The site on this serine hydrolase family protein is built almost entirely of loops, in which charged side chains and exposed backbone lie among a few hydrophobic residues. An antibody Fv must cover the nonpolar patches while offering hydrogen bond partners to the polar groups it shields from water.

Target: MNKSKNISIIILHGWGGSSKTDWIPWLKKELEKDGFEVFAPDLPRTLAPRYKEWMSAIEETLKLVSSENKIYFVGHSLGGAAILHFLGNLSRSDLSAKKIGPLISGALLIASPIKLLDVVKLNDFSRREFRWDEIQKYCPNFSLLYSKDDPLVSPKKHAVPIKKYLSQSRVQLQIVNGYEHFIMKKCPVILKSAKELLNNVLMFGK

Starting Fv: VH: QVQLQQSDAELVKPGASVKISCKASGYTFTFYHMHWAKQKPEQGLEWIGYINPDEGSTKYNEKFKGKATLTADKSSSTAYMQLNSLTSEDSAVYFCKRGLYAHWGQGTTLTVSS VL: DIQMTQSPASLSVSVGETVTITCRASENLRFYLAWYQQKQGKSPQLLVYAASILGDGVPSRFSGSGSGTQYSLKINSLQSEDFGSYYCQHNYFYPLTFGGGTRLEIK

All structures and binding outcomes described here are computed, and none is measured. Numbering is sequential along each chain rather than by an antibody scheme. Antibody residues are labelled heavy or light, and other numbered residues belong to the target. Each round mutates the incumbent, the best design so far, and is compared with it.

## Round 1: light 32

Light tyrosine 32, which rests against target His181 and Ile183, is mutated to leucine. Predicted affinity falls steeply, and the starting design stays. No reliable binding pose emerges, suggesting that a branched aliphatic side chain cannot replace the flat ring.

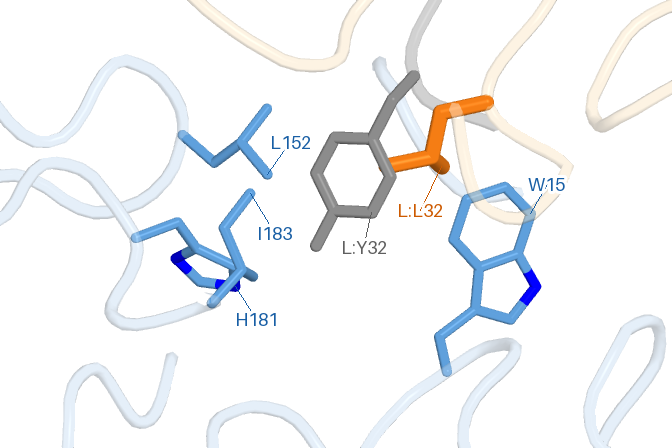
Light tyrosine 32 (gray) to leucine (orange), with target Trp15, Leu152, His181 and Ile183 in blue. Dashes in these pictures mark polar contacts in a single prediction; the text follows the consensus of the predictions, so the two can differ.

## Round 2: heavy 32

Heavy tyrosine 32, in contact with Asp149, is changed to glutamate. The mutation is predicted to be severely damaging and is dropped. The antibody can no longer be placed with confidence, plausibly because a packing ring gives way to a carboxylate beside another acid.

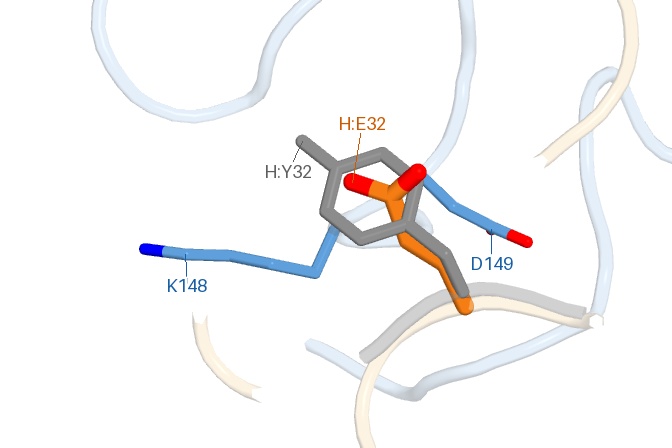
Heavy tyrosine 32 to glutamate, overlaid on the incumbent's pose near target Lys148 and Asp149.

## Round 3: light 93

Light phenylalanine 93, which has no persistent target contact, is mutated to tyrosine. Predicted affinity rises, and the variant becomes the incumbent. The tyrosine lies against Asp22 and Lys185 and hydrogen bonds to both the backbone and side chain of Asp22. Its hydroxyl probably anchors a previously idle ring.

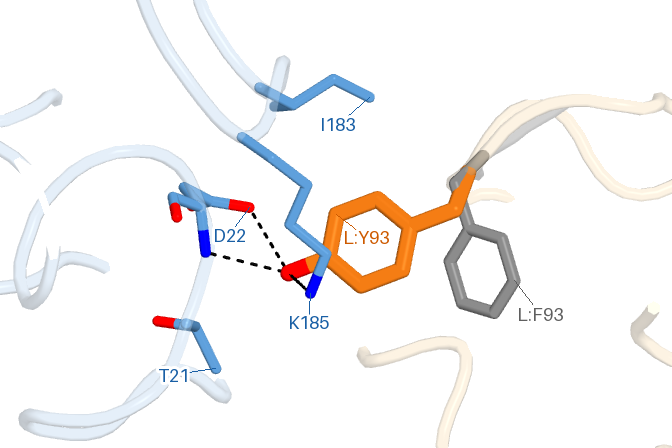
Light phenylalanine 93 to tyrosine, with target Thr21, Asp22, Ile183 and Lys185.

## Round 4: heavy 31 and 100, light 31

The mutations are heavy phenylalanine 31 to threonine, heavy leucine 100 to serine and light phenylalanine 31 to tyrosine. The first old residue touches Lys148 and Asn177, the second Glu180, and the third Trp15 and Leu152. The set is predicted to be advantageous and is carried forward.

Heavy Thr31 meets Lys148 and Asp149 and forms a backbone-to-backbone hydrogen bond with Gly178. Heavy Ser100 hydrogen bonds to Glu180 through its backbone and hydroxyl, while light Tyr31 keeps the earlier packing. Elsewhere, heavy Asp54 reaches Asn177, heavy Glu55 bonds to Tyr179 and light Ser67 to Lys121, but heavy His33 and light Tyr94 lose their bonds to Glu180. Better polar matching may explain the gain, though no single mutation can be credited.

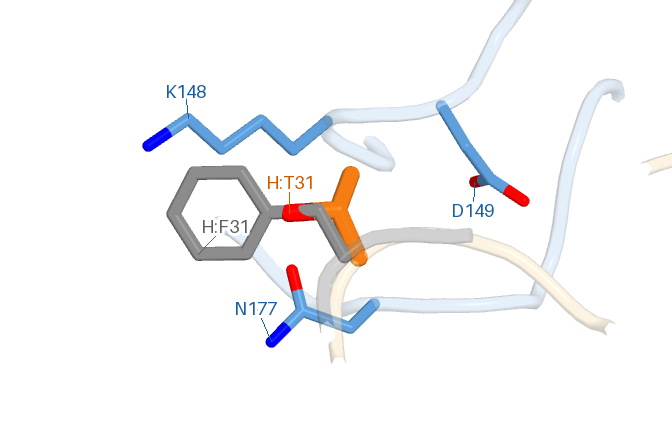
Heavy phenylalanine 31 to threonine, with target Lys148, Asp149 and Asn177.

## Round 5: heavy 99, light 31 and 32

Heavy glycine 99, which grazes Glu180, goes to serine. Light tyrosine 31, on Trp15 and Leu152, goes to arginine, and light tyrosine 32, on His181 and Ile183, to glutamine. Predicted affinity falls sharply, so the incumbent stands.

Heavy Ser99 makes only marginal contact, light Arg31 keeps only Trp15, and light Gln32 only Ile183. Among other shifts, light Tyr49 leaves Leu152 and light Ser67 loses Lys121. Thinner packing without the two rings is a likely cause.

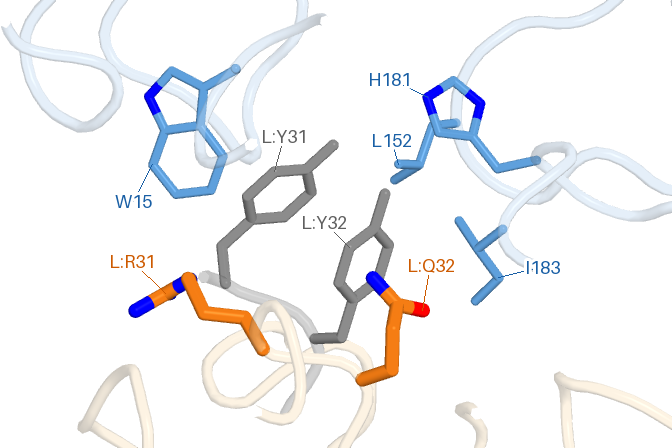
Light tyrosine 31 to arginine and light tyrosine 32 to glutamine, with target Trp15, Leu152, His181 and Ile183.

## Round 6: light 32

Light tyrosine 32, against His181 and Ile183, is mutated to phenylalanine. The change is predicted to be tolerated, without displacing the incumbent. Both contacts survive. Set beside the leucine result, this suggests that the ring matters and the hydroxyl is dispensable.

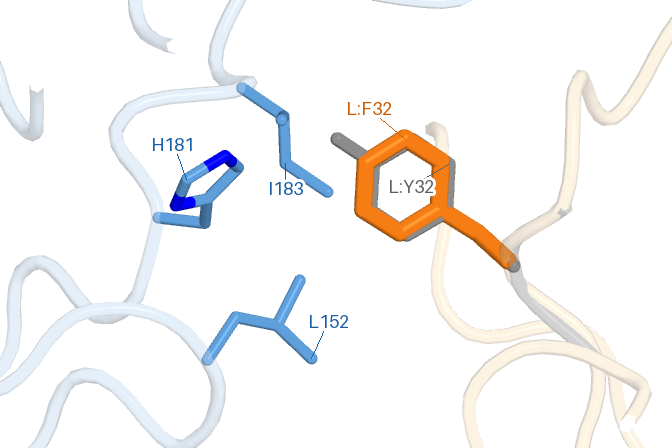
Light tyrosine 32 to phenylalanine, with target Leu152, His181 and Ile183.

## Round 7: heavy 32 and 101, light 93

Heavy tyrosine 32, on Asp149, goes to glutamine, and heavy tyrosine 101, on Pro151, to phenylalanine. Light tyrosine 93, which bonds to Asp22 and touches Lys185, goes to lysine. Predicted to be very harmful, the set is discarded. No dependable pose remains to interpret, but losing two contacting rings may be responsible.

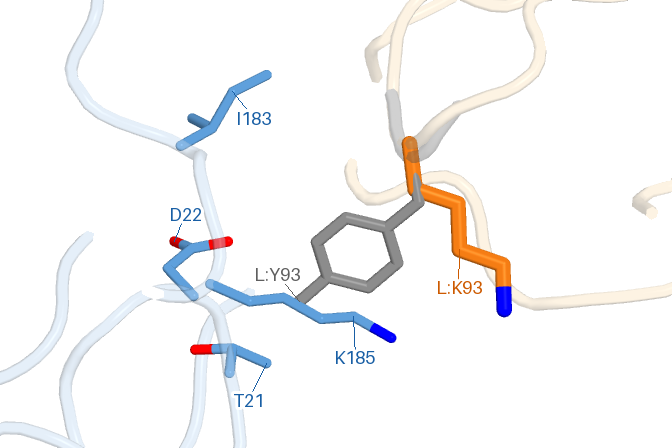
Light tyrosine 93 to lysine, overlaid on the incumbent's pose near target Asp22 and Lys185.

## Round 8: light 30, 32 and 93

Light arginine 30 is mutated to serine, light tyrosine 32 to asparagine and light tyrosine 93 to aspartate. The arginine bonds to the backbone of Trp15 and Gly16 and forms a salt bridge with Asp22. The first tyrosine covers His181 and Ile183, and the second engages Asp22 and Lys185.

Predicted affinity falls far below that of the incumbent, which stays. The binding geometry is uncertain, but removing a positive charge near Asp22 while adding a negative one could compound the loss of packing.

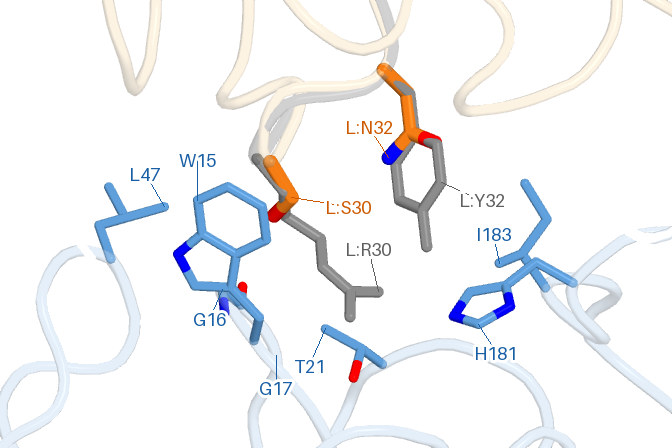
Light arginine 30 to serine and light tyrosine 32 to asparagine, overlaid on the incumbent's pose near target Trp15, Gly16, His181 and Ile183.

## Round 9: heavy 52, light 30 and 31

Heavy asparagine 52, which brushes Asn177 and Gly178, goes to glutamate. Light arginine 30, bonded to Trp15, Gly16 and Asp22, goes to lysine, and light tyrosine 31, on Trp15 and Leu152, to arginine. The combination is predicted to be highly damaging and is rejected. No trustworthy pose results. Lysine retains the charge but may not reproduce arginine's hydrogen bonds, although either other mutation could be at fault.

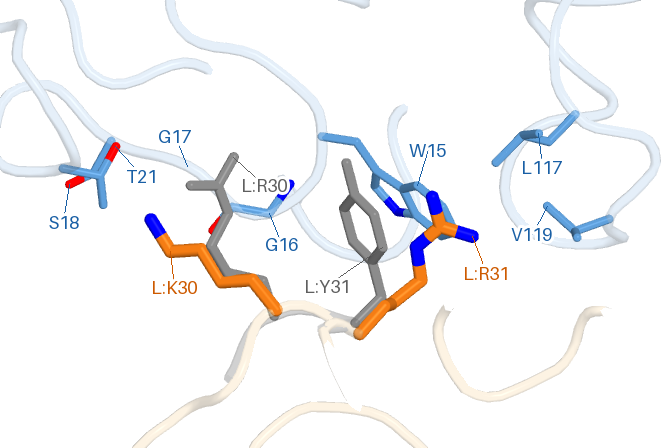
Light arginine 30 to lysine and light tyrosine 31 to arginine, overlaid on the incumbent's pose near target Trp15, Gly16 and Gly17.

## Round 10: light 91

Light asparagine 91, in marginal contact with Ile183, is mutated to glycine. Predicted affinity holds about level, and the incumbent remains. The glycine also just skims Ile183, and light Ser67 loses its bond to Lys121. Neither the asparagine side chain nor that bond appears essential.

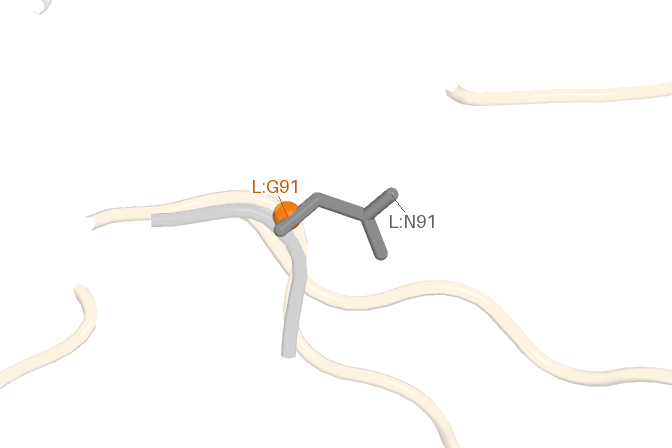
Light asparagine 91 to glycine, with no target residue near enough to draw.

## Round 11: light 32, 52 and 92

Light tyrosine 32, on His181 and Ile183, goes to leucine, and light serine 52, which grazes Val119, to arginine. Light tyrosine 92, which bonds to Asp22 and touches Ile183, goes to tryptophan. A large fall in predicted affinity rules the set out. The pose is unresolved, as it is with the leucine alone, so the other two mutations cannot be judged.

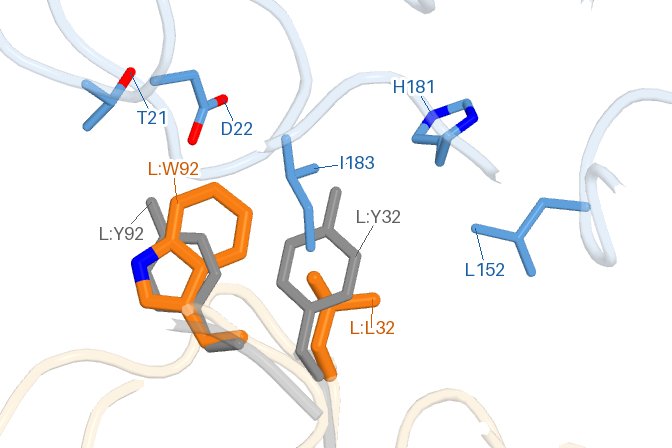
Light tyrosine 92 to tryptophan and light tyrosine 32 to leucine, overlaid on the incumbent's pose near target Asp22, His181 and Ile183.

## Round 12: light 94

Light tyrosine 94, now without a consistent target partner, is changed to threonine. This is predicted to be harmless but is not adopted. Threonine finds no partner either, which probably explains the indifference.

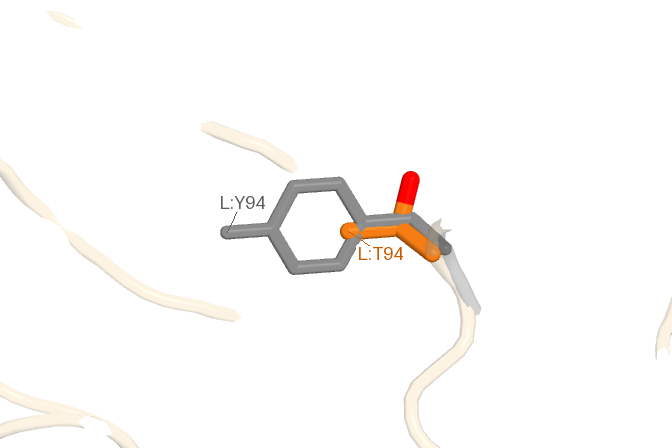
Light tyrosine 94 to threonine, with no target residue near enough to draw.

## Round 13: heavy 33, light 29 and 91

Heavy histidine 33, which touches Gly178 and bonds to its backbone, goes to asparagine. Light leucine 29, with no lasting contact, goes to isoleucine, and light asparagine 91, at the edge of Ile183, to glycine. Together they are predicted to be helpful and form the new incumbent.

Each new residue repeats its predecessor's contact pattern. Heavy Glu55 gains packing against Tyr179, while light Tyr49 leaves Leu152, light Ile53 leaves Leu117 and light Tyr93 loses its bond to the Asp22 side chain. These contacts do not explain the improvement.

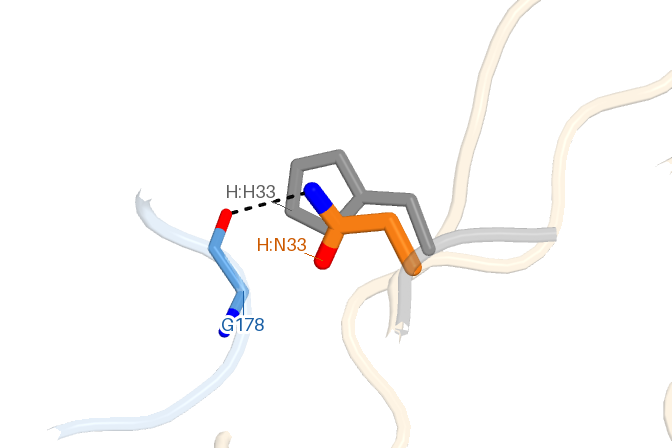
Heavy histidine 33 to asparagine, with target Gly178.

## Round 14: light 30

Light arginine 30, paired with Asp22 and bonded to the Trp15 and Gly16 backbone, is mutated to tyrosine. Predicted affinity falls, and arginine is retained. The tyrosine only brushes Gly16 and Thr21. A neutral ring apparently cannot replace a group that supplies both a positive charge and several hydrogen bond donors.

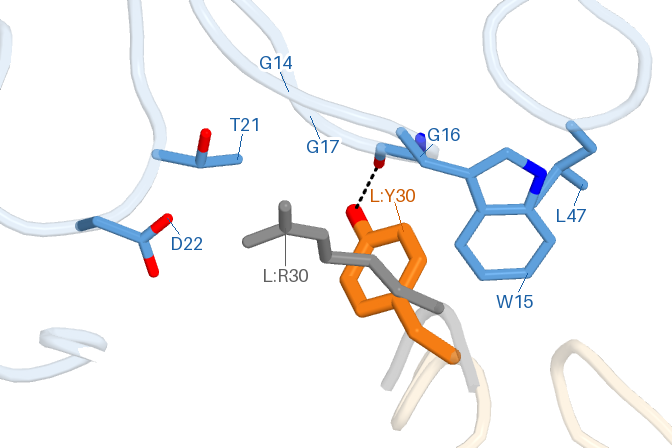
Light arginine 30 to tyrosine, with target Trp15, Gly16, Thr21 and Asp22.

## Round 15: heavy 31

Heavy threonine 31, which touches Lys148 and Asp149 and bonds to Gly178, is changed to histidine. With predicted affinity essentially unchanged, threonine stays. Histidine gives up Asp149 but keeps Lys148 and the Gly178 bond. That bond joins two backbones, which may allow some freedom in the side chain.

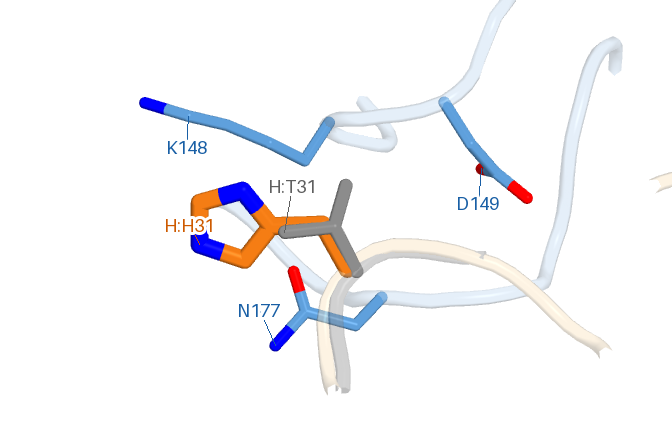
Heavy threonine 31 to histidine, with target Lys148, Asp149 and Asn177.

## Round 16: heavy 99 and 101, light 93

Heavy glycine 99, at the edge of Glu180, and heavy tyrosine 101, on Pro151, both go to glutamate. Light tyrosine 93, which bonds to the Asp22 backbone and touches Asp22 and Lys185, goes to tryptophan. The set is predicted to be severely harmful and is dropped. No credible pose is found. Repulsion from Asp149 and Glu180 is a plausible cause, as is the loss of either tyrosine.

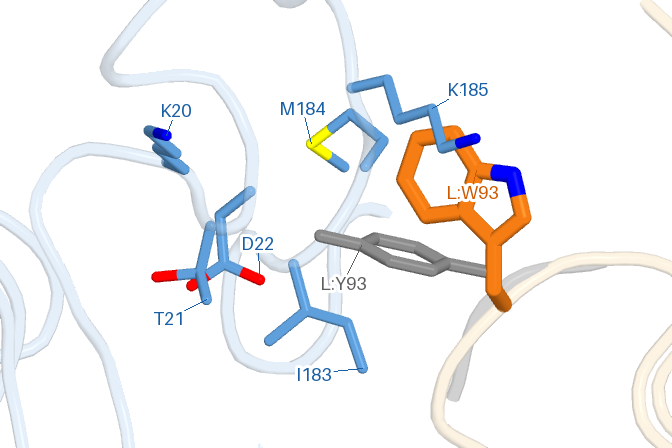
Light tyrosine 93 to tryptophan, overlaid on the incumbent's pose near target Asp22, Ile183 and Lys185.

## Round 17: heavy 32, light 31 and 32

Heavy tyrosine 32, on Asp149, and light tyrosine 31, on Trp15 and Leu152, both go to phenylalanine. Light tyrosine 32, on Ile183, goes to arginine. The result is predicted to be damaging, leaving the incumbent in place.

Heavy Phe32 keeps Asp149, light Phe31 keeps Trp15 but trades Leu152 for Leu47, and light Arg32 still reaches Ile183. Loss of the ring at light 32 would fit earlier rounds, but its effect is not isolated here.

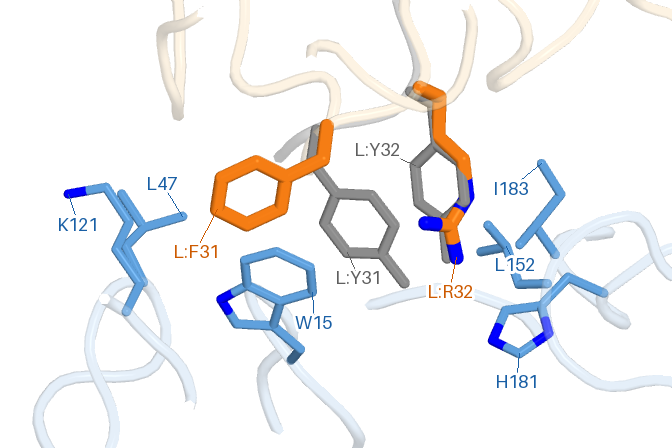
Light tyrosine 31 to phenylalanine and light tyrosine 32 to arginine, with target Trp15, Leu47, Leu152 and Ile183.

## The resulting design

The best design is the incumbent from round 13, which carries the mutations of rounds 3, 4 and 13. Its predicted binding is far better than that of the start, and its interface is modelled with confidence.

Final Fv: VH: QVQLQQSDAELVKPGASVKISCKASGYTFTTYNMHWAKQKPEQGLEWIGYINPDEGSTKYNEKFKGKATLTADKSSSTAYMQLNSLTSEDSAVYFCKRGSYAHWGQGTTLTVSS VL: DIQMTQSPASLSVSVGETVTITCRASENIRYYLAWYQQKQGKSPQLLVYAASILGDGVPSRFSGSGSGTQYSLKINSLQSEDFGSYYCQHGYYYPLTFGGGTRLEIK

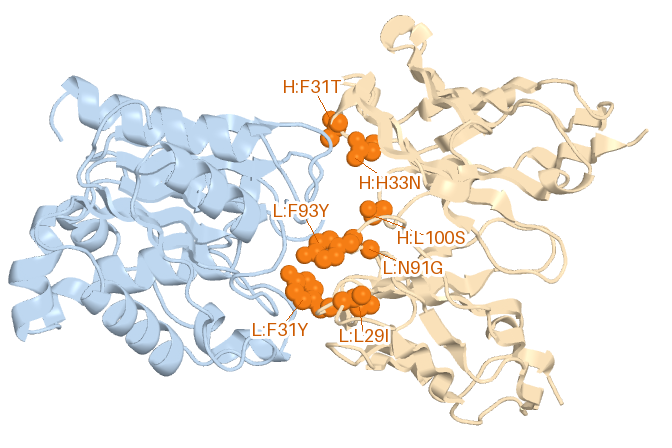
The final complex, with the target pale blue, the antibody pale orange and side chains that differ from the start as orange spheres.

## What the target wants

On the light chain, the predictions favor arginine at 30, linking Asp22 with the Trp15 and Gly16 backbone, tyrosine or phenylalanine at 32 against Ile183, and tyrosine at 93 to hydrogen bond with Asp22. Single mutations support all three. Rings at light 31, over Trp15 and Leu152, and light 92, beside Asp22 and Ile183, also carry the modelled interface, but are only tested in combinations.

On the heavy chain, the predictions favor keeping the rings at 32 and 101, against Asp149 and Pro151. Compact polar residues at heavy 31, 33 and 100 appear to suit Gly178 and Glu180, although their gains come in grouped mutations. Heavy 31, light 91 and light 94 allow some variation.

The predictions argue against placing acids near Asp22, Asp149 or Glu180, replacing light Arg30, or exchanging contacting rings for aliphatic, amide or charged side chains.